Engineer: What is the target here, and which part of it does the binder face?

Analyst: It is a HalOD1 output domain-containing protein from the archaeon Natronomonas salina, and the chain shown may be only one domain of it. The site combines greasy residues from helices and strands with a few charged ones.

Engineer: These are the starting sequences, numbered straight along each chain, and the binder is a nanobody.
Target: MGSETLQEHGSTESVVVTILSEIAQREGDPPEELSPPLYDVIDPDVLETLFSNPSYSASRDTITLEFTYLDYRIAVRGPDDIEISAV
Starting nanobody: QVQLVESGGGLVQAGGSLRLSCAASGRTDSINAIGWFRQAPGKEREFVAAINRRRPVRYYADSVKGRFTISRDNAKNTVYLQMNSLKPEDTAVYYCAALLNPRLNPVEESAYDYWGQGTQVTVSS

Predicted structure:
């Protein structure tokens, strides 16, 4: 109804897209120009499967996935909890 | 046809450190990931940490993130779990396990094909 609603065309809170967009912004490049590609470092399907199926046990820990890409340390706990810091 | 042997467990005071080792033998080239799980008395076995064999990716349960570090020495076919700032709640039998199928998630206990016998870690206050 209101055009002020966020446009979520993909509506996917994709961890992969978020990581690439954030790193591209920090690098000053378009995401498609990032090299090497992210899949050289981590299988994107693992990222999406781990965090798109929120089988969170109330008694169990959240999982942190940690890797390094383009000299950034990336720690992911969920689609809304991604930490990116320069190494 | 993978065998896993854990070592390095023991008794340590709270705040102390231990390093666990998981030595793999057999068809180790088939391993995609090595994970550590732990089971305290009366509790279900829970995920602790995992590391991919070929990719630079590590996984941690949030309760150990920042205190535990998983690493590997490919020349020795050995994965290590460095446990710092140990707490009494870290007391458990620690198991290493090998995951062969690269399409399965290393945090899921049911994805693992081979299991070690476990090593006891006891953290006293």
């Amino acid at each position: 109804m209101g055009s002020e609603t966020l446009q979520e065309h993909g509506s996917t809170e994709s961890v992969v897209v978020t990581i690439l967009s954030e790193i591209a912004q920090r690098e000053g490049d378009p995401p498609e120009e990032l090299s090497p590609p992210l899949y050289d470092v981590i299988d994107p399907d693992v990222l999406e499967t781990l965090f798109s199926n929120p089988s969170y046990s109330a008694s169990r820990d959240t999982i942190t996935l940690e890797f390094t890409y383009l000299d950034y340390r990336i720690a992911v706990r969920g689609p809304d909890d991604i930490e990116i810091s320069a190494v | 046809q993978v065998q896993l042997v854990e070592s390095g467990g023991g008794l340590v005071q709270a705040g102390g450190s231990l390093r666990l080792s998981c030595a793999a033998s057999g068809r180790t080239d088939s391993i995609n990931a090595i994970g550590w799980f732990r089971q305290a008395p009366g509790k279900e076995r829970e995920f602790v940490a995992a590391i991919n064999r070929r990719r630079p990716v590590r996984y941690y349960a949030d309760s150990v993130k920042g205190r535990f570090t998983i690493s590997r020495d490919n020349a020795k076919n050995t994965v290590y779990l460095q446990m710092n700032s140990l707490k009494p709640e870290d007391t458990a039998v620690y198991y290493c396990a090998a995951l062969l199928n690269p399409r399965l998630n290393p945090v899921e206990e049911s994805a693992y094909d081979y299991w070690g016998q476990g090593t006891q870690v006891t953290v006293s206050s």

Analyst: On the target, the strand residues Ile63, Thr64, Leu65, Glu66 and Phe67 form one part of the site. Helix residues Val41, Val46, Leu50 and Tyr56 add more hydrophobic surface, and Arg60 brings a positive charge. The nanobody reaches them with CDR2, CDR3 and some framework residues. Every structure and every effect discussed here is computed, not measured at the bench, so whether any version really binds is unknown.

Engineer: The first round pairs N32D in CDR1 with R55P in CDR2. What happens?

Analyst: Predicted binding is improved, so both mutations enter the working design. Binder Arg55 hydrogen-bonds through its side chain to the backbone of target Tyr39 and packs against target Ile42. Pro55 gives that up and rests on target Val41 instead, while neighboring Pro56 loses its own contact with Val41. Residue 32 has no steady target contact before or after. A compact, nonpolar proline probably suits Val41, but the pair cannot show which mutation brings the gain.

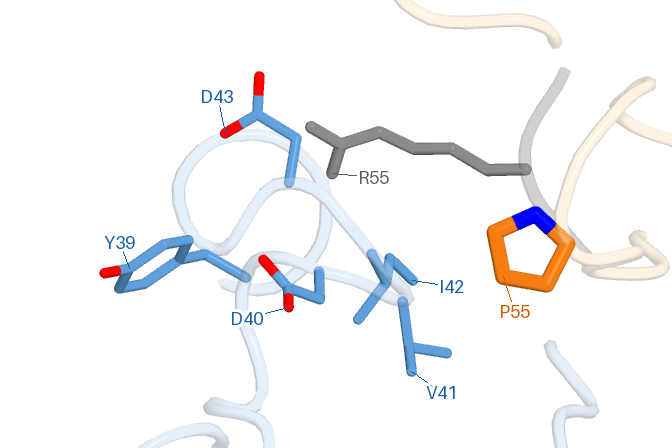
Close-up of R55P near target residues Tyr39 to Asp43, with the old side chain in gray, the new one in orange and the target's residues in blue. Dashes in these pictures mark polar contacts in a single prediction; only those that persist from model to model count as bonds in the text.

Engineer: Next come two CDR3 mutations together, P106L/E108R. How does the working design take them?

Analyst: Badly: the pair is predicted to be strongly damaging, and neither mutation is kept. Binder Glu108 hydrogen-bonds to target Tyr56, packs on it and forms a salt bridge with target Arg60. Pro106 makes only slight contact with target Val46. The altered loop has no reliable modelled placement, so its new contacts can't be read. Arginine at 108 would bring a positive charge toward the positive Arg60, a likely source of trouble, though the share due to P106L stays open.

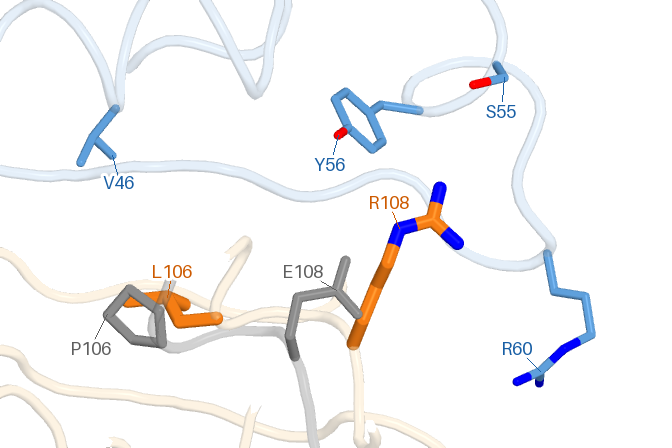
Close-up of P106L/E108R with target residues Val46, Ser55, Tyr56 and Arg60.

Engineer: What about V107E, also in CDR3 and on its own this time?

Analyst: Predicted binding is greatly reduced, so Val107 stays. That valine packs on target Leu50 and Ile63, and its backbone hydrogen-bonds to target Arg60. With glutamate there, no dependable pose emerges. The likely reason is that a negatively charged side chain is a poor match for the hydrophobic surface of Leu50 and Ile63.

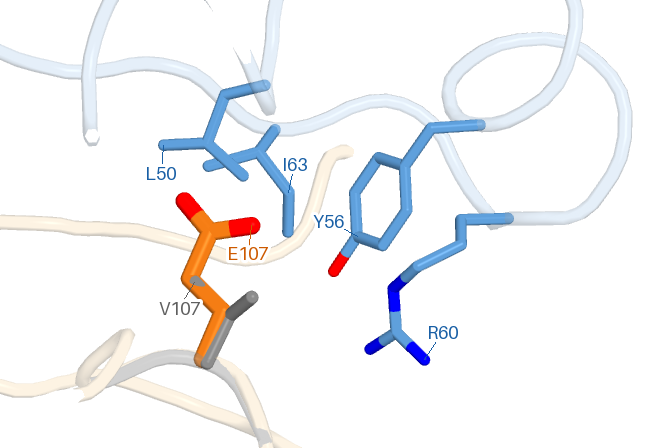
Close-up of V107E, with the variant laid onto the earlier design's pose, beside target residues Leu50, Tyr56, Arg60 and Ile63.

Engineer: Back in CDR2, P55G/P56K replaces two neighboring prolines. What is the effect?

Analyst: A large predicted loss; the working design keeps both prolines. In it, Pro55 packs on target Val41, and Pro56 lightly touches target Glu66 and Phe67. The model can't place the changed loop with confidence. Glycine has no side chain to cover Val41, which may contribute, but nothing here separates its effect from that of the new lysine.

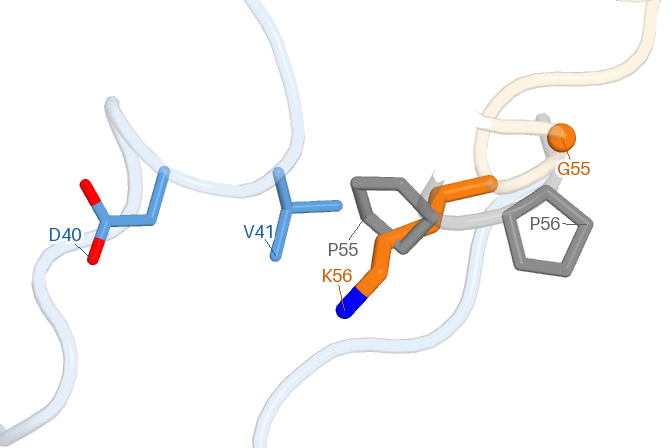
Close-up of P55G/P56K with target residues Asp40 and Val41.

Engineer: And if both prolines become leucines, P55L/P56L?

Analyst: Predicted binding is reduced, plainly though not drastically, and the mutations are dropped. Leu55 still packs on target Val41. Leu56 keeps a faint contact with target Glu66 but loses the one with Phe67. So small a change in contacts doesn't account for the result, and the two leucines can't be judged separately.

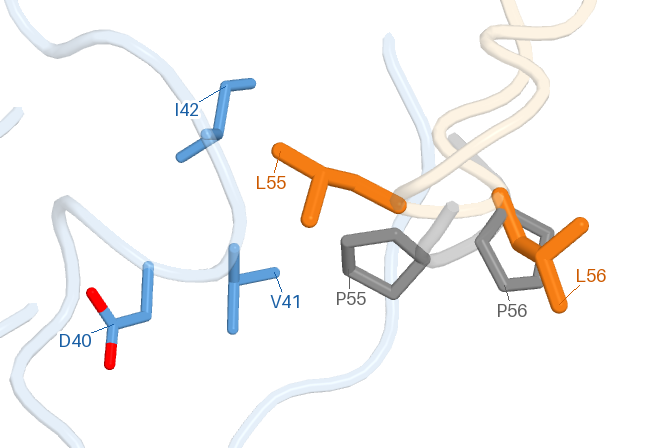
Close-up of P55L/P56L with target residues Asp40, Val41 and Ile42.

Engineer: The next round joins R58T in CDR2 to N105S in CDR3. Does the working design change?

Analyst: No, the combination is predicted to be damaging, by a clear margin. Residue 58 pairs with target Glu66 backbone to backbone, and Thr58 keeps that bond while its side chain adds another to the Glu66 backbone. In CDR3, Asn105 packs on target Leu50, whereas Ser105 only grazes it, and binder Glu108 stops packing on target Tyr56. The smaller serine may simply cover less of Leu50, but R58T could equally carry the loss.

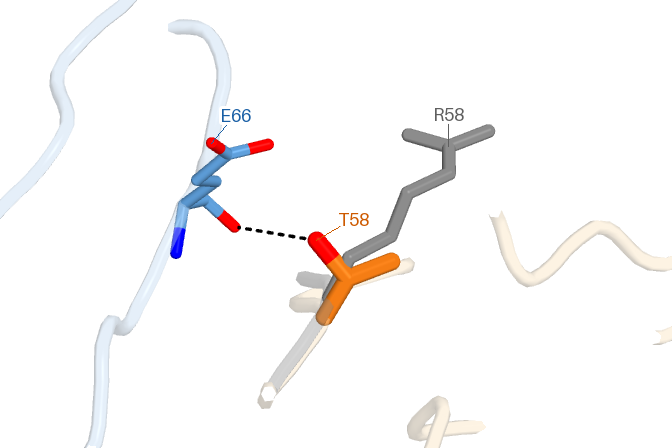
Close-up of R58T, from the round with N105S, beside target residue Glu66.

Engineer: Then R58T alone. What does it do?

Analyst: Predicted binding is reduced here too, so R58T is harmful by itself in this design, and Arg58 stays. What N105S adds remains unknown. The contacts offer no explanation: the backbone pairing with target Glu66 survives, and the one other change, binder Glu46 no longer lying near the like-charged target Asp61, ought to help if anything.

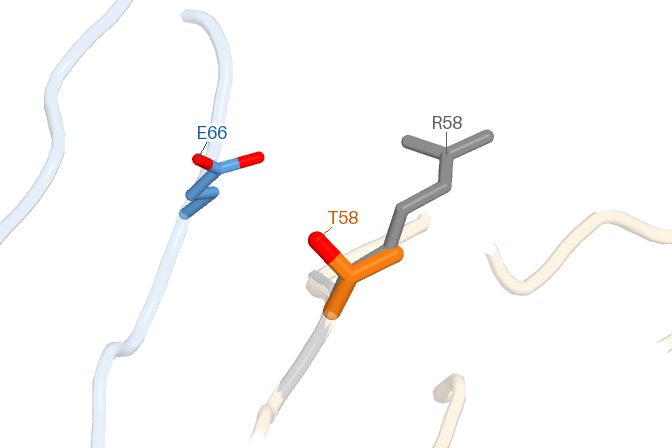
Close-up of R58T as a single mutation beside target residue Glu66.

Engineer: R53L is also in CDR2. How does it fare?

Analyst: It is predicted to be highly advantageous, and Leu53 joins the working design. Yet neither Arg53 nor Leu53 has a steady contact with the target. The interface therefore doesn't explain the gain, and any story about a new hydrophobic contact would be unsupported.

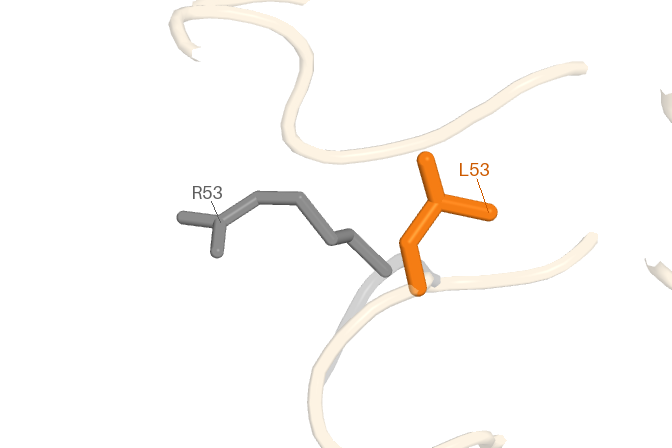
Close-up of R53L, with no target residue close enough to be drawn.

Engineer: Position 105 returns with N105L. What does leucine do there?

Analyst: Predicted binding is improved, and Leu105 is carried forward. Asn105 packs on target Leu50 and hydrogen-bonds to target Tyr56; Leu105 packs on target Val46 and Tyr56 instead. There are costs, because binder Arg103 loses a salt bridge with target Asp43 and Val107 loses its packing on Leu50. The likely benefit is that a hydrophobic side chain suits Val46 and the ring of Tyr56 better than a polar one.

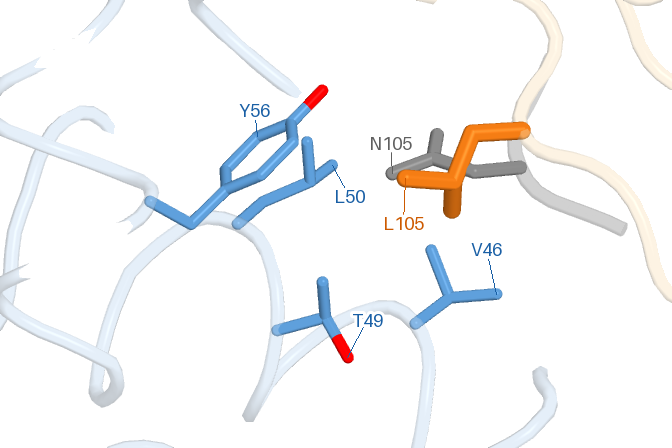
Close-up of N105L with target residues Val46, Thr49, Leu50 and Tyr56.

Engineer: Now Y59Q in CDR2 together with L105R in CDR3. What is the result?

Analyst: The pair is predicted to be severely damaging, and the working design stands. Binder Tyr59 packs on target Leu50, Ile63 and Leu65, but Gln59 reaches only Leu65. Arg105 packs on target Thr49 and Tyr56, giving up Val46. Val107 also loses its packing on target Arg60, and Glu108 its hydrogen bond to Tyr56. Both mutations put polar groups where hydrophobic ones sit, which probably hurts, but the blame can't be divided.

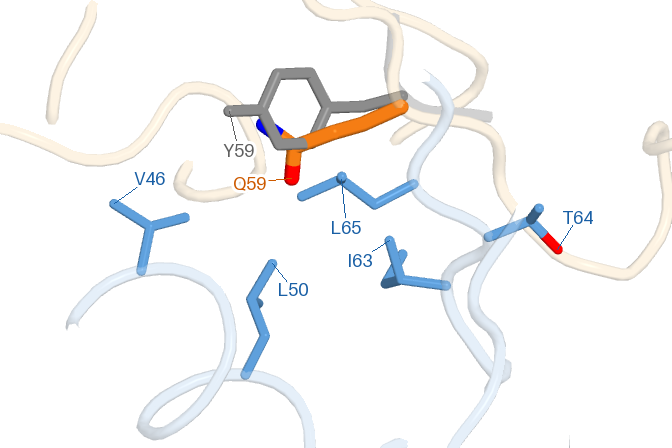
Close-up of Y59Q with target residues Val46, Leu50, Ile63, Thr64 and Leu65.

Engineer: P55I/V107L swaps one hydrophobic residue for another at two places. Is that accepted?

Analyst: It is not; predicted binding falls sharply, and Pro55 and Val107 remain. Ile55 still packs on target Val41. Leu107 keeps target Ile63 and gains Tyr56, but loses Arg60. Elsewhere Leu105 gains target Leu50, while Val57 loses Phe67, Tyr59 loses Leu50 and Glu108 loses its hydrogen bond to Tyr56. The extra size of leucine at 107 may disturb these neighbors, although P55I could be responsible as well.

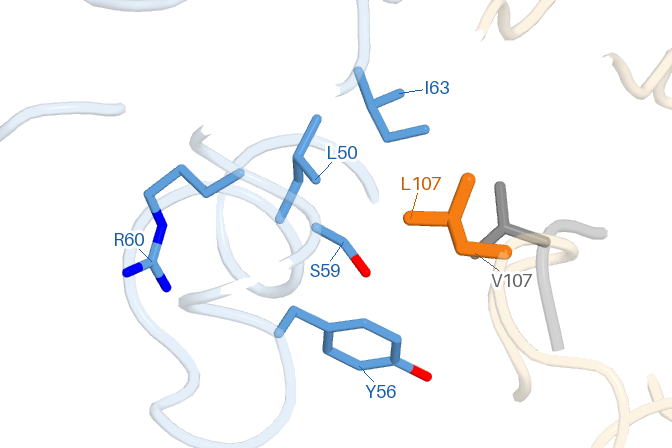
Close-up of V107L with target residues Leu50, Tyr56, Ser59, Arg60 and Ile63.

Engineer: What do I34M, in CDR1, and R58I, in CDR2, do together?

Analyst: Predicted binding is essentially unchanged, so the pair is tolerated but not adopted. Residue 34 has no steady target contact in either form. Ile58 keeps the backbone-to-backbone hydrogen bond with target Glu66, and that bond doesn't depend on an arginine side chain, which fits the flat result.

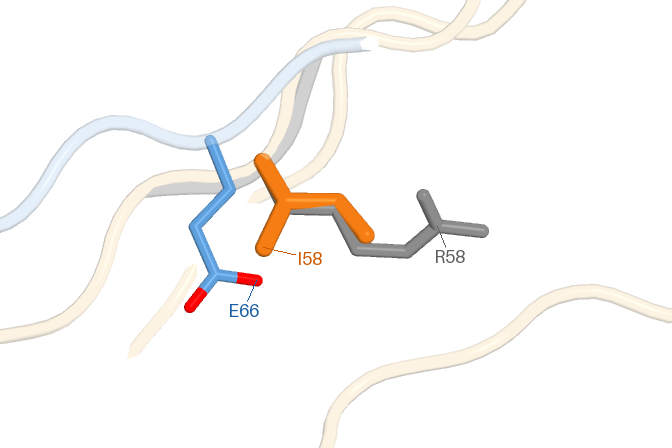
Close-up of R58I, from the round with I34M, beside target residue Glu66.

Engineer: Tyr59 changes again in Y59R/L105F. How does that turn out?

Analyst: This round brings another large predicted loss, and neither mutation is kept. Tyr59 covers target Leu50, Ile63 and Leu65, and Leu105 covers Val46 and Tyr56, but the variant has no trustworthy pose to compare. A charged arginine is probably a poor substitute for tyrosine on that hydrophobic patch. How much L105F matters can't be told from the pair.

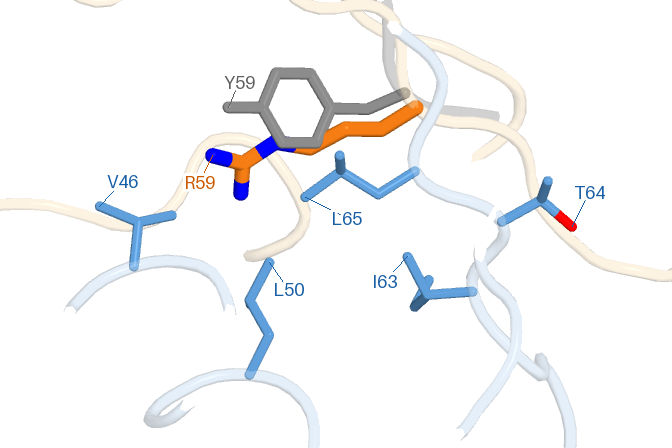
Close-up of Y59R with target residues Val46, Leu50, Ile63, Thr64 and Leu65.

Engineer: And Y59K, with nothing else altered?

Analyst: On its own, Y59K is predicted to be strongly damaging, so Tyr59 stays. Again the model settles on no reliable placement. Lysine lacks the aromatic ring and adds a positive charge, both likely handicaps against target Leu50, Ile63 and Leu65. Here the loss belongs to position 59 alone.

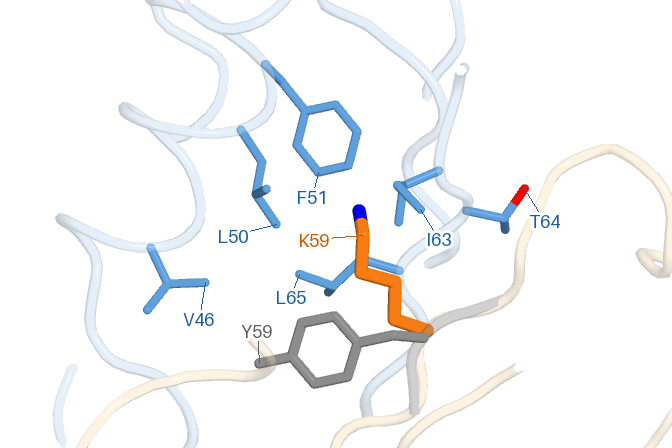
Close-up of Y59K, with the variant laid onto the earlier design's pose, near target residues Val46, Leu50, Phe51, Ile63, Thr64 and Leu65.

Engineer: L105F is now tested by itself. Does an aromatic ring work at that position?

Analyst: Less well than leucine: predicted binding is reduced, and Leu105 remains. Phe105 still packs on target Val46 and Tyr56 and adds Thr49, while the backbone of Val107 gains a hydrogen bond to target Arg60. On contacts alone this looks no worse, so the loss goes unexplained.

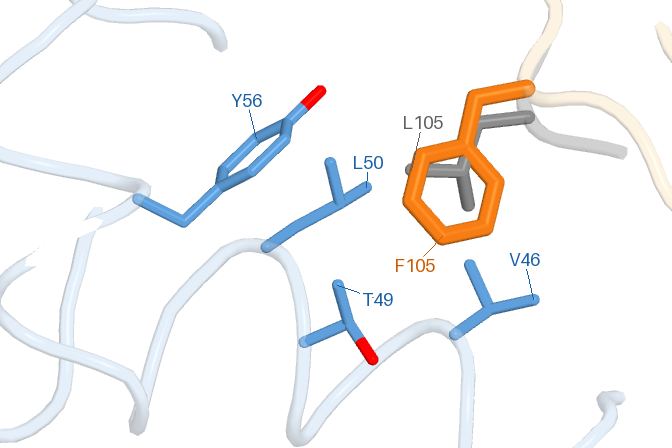
Close-up of L105F with target residues Val46, Thr49, Leu50 and Tyr56.

Engineer: What about R58I without its CDR1 partner?

Analyst: It is tolerated, with predicted binding about the same, and the working design keeps Arg58. The backbone pairing with target Glu66 persists. Threonine does worse at this position, but in an earlier version lacking Leu53 and Leu105, so the two results aren't strictly comparable.

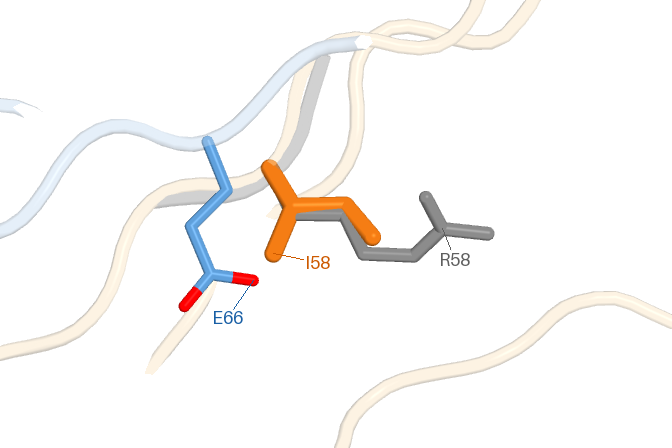
Close-up of R58I as a single mutation beside target residue Glu66.

Engineer: P55R/V57I puts arginine back at 55 and enlarges its CDR2 neighbor. What follows?

Analyst: Predicted binding is reduced, and both mutations are left out. Arg55 still packs on target Val41, and Pro56 gains a contact there. Ile57 holds on to target Ile42 and Leu65 but loses Phe67. That lost contact may matter, yet the pair doesn't reveal which mutation costs more.

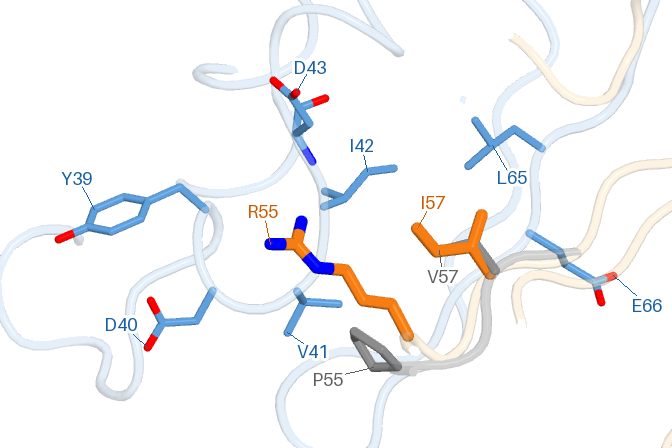
Close-up of P55R/V57I with target residues Tyr39 to Asp43, Leu65 and Glu66.

Engineer: Which design stands as the best overall, and how does it compare with the start?

Analyst: The best is the working design carrying N32D, R53L, R55P and N105L. Its predicted binding is greatly improved over the start, and its modelled interface is a confident one.
Final nanobody: QVQLVESGGGLVQAGGSLRLSCAASGRTDSIDAIGWFRQAPGKEREFVAAINLRPPVRYYADSVKGRFTISRDNAKNTVYLQMNSLKPEDTAVYYCAALLNPRLLPVEESAYDYWGQGTQVTVSS

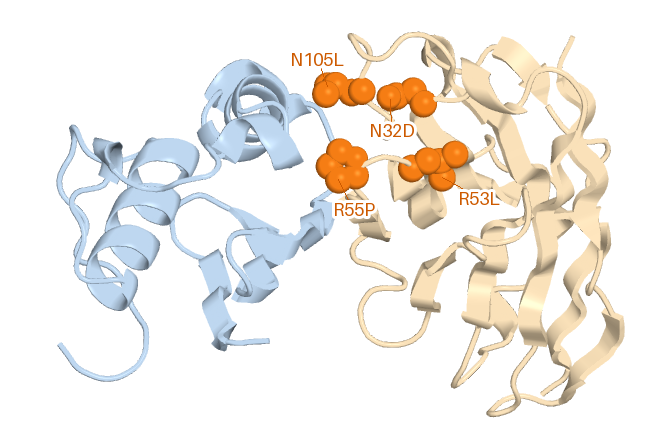
The whole final complex, with the target in pale blue, the binder in pale orange and the side chains that differ from the start as orange spheres.

Engineer: What, then, does this target want from a binder?

Analyst: The predictions favor a hydrophobic core with charges kept to its edge. Binder position 59 makes the clearest demand: tyrosine covers target Leu50, Ile63 and Leu65, and lysine alone is enough for a large loss. The rounds with glutamine and arginine agree, though each includes a change at 105.

Position 107 favors valine against target Ile63 and Arg60. Glutamate is clearly to be avoided, and leucine is doubtful, having been seen only beside P55I. At 105, leucine against target Val46 and Tyr56 is preferred to asparagine or phenylalanine; serine and arginine appear only in losing pairs. Glu108 suits target Tyr56 and Arg60, and reversing its charge looks risky, though that evidence also comes from a pair.

In CDR2, proline at 55 is the best choice seen beside target Val41, but every mutation there has a partner. Val57 covers target Ile42, Leu65 and Phe67, and isoleucine is uncertain for the same reason. Position 58 works mainly through its backbone bond to target Glu66: isoleucine is tolerated, while threonine is best avoided. Leucine at 53 is strongly favored for reasons the contacts don't show.

The framework contributes too, in positions these rounds never vary. Phe47 packs on target Ile63, Tyr60 and Asp62 pair through their backbones with Thr64 and Thr62, and Lys65 forms a salt bridge with Glu66. Keeping them is the cautious choice.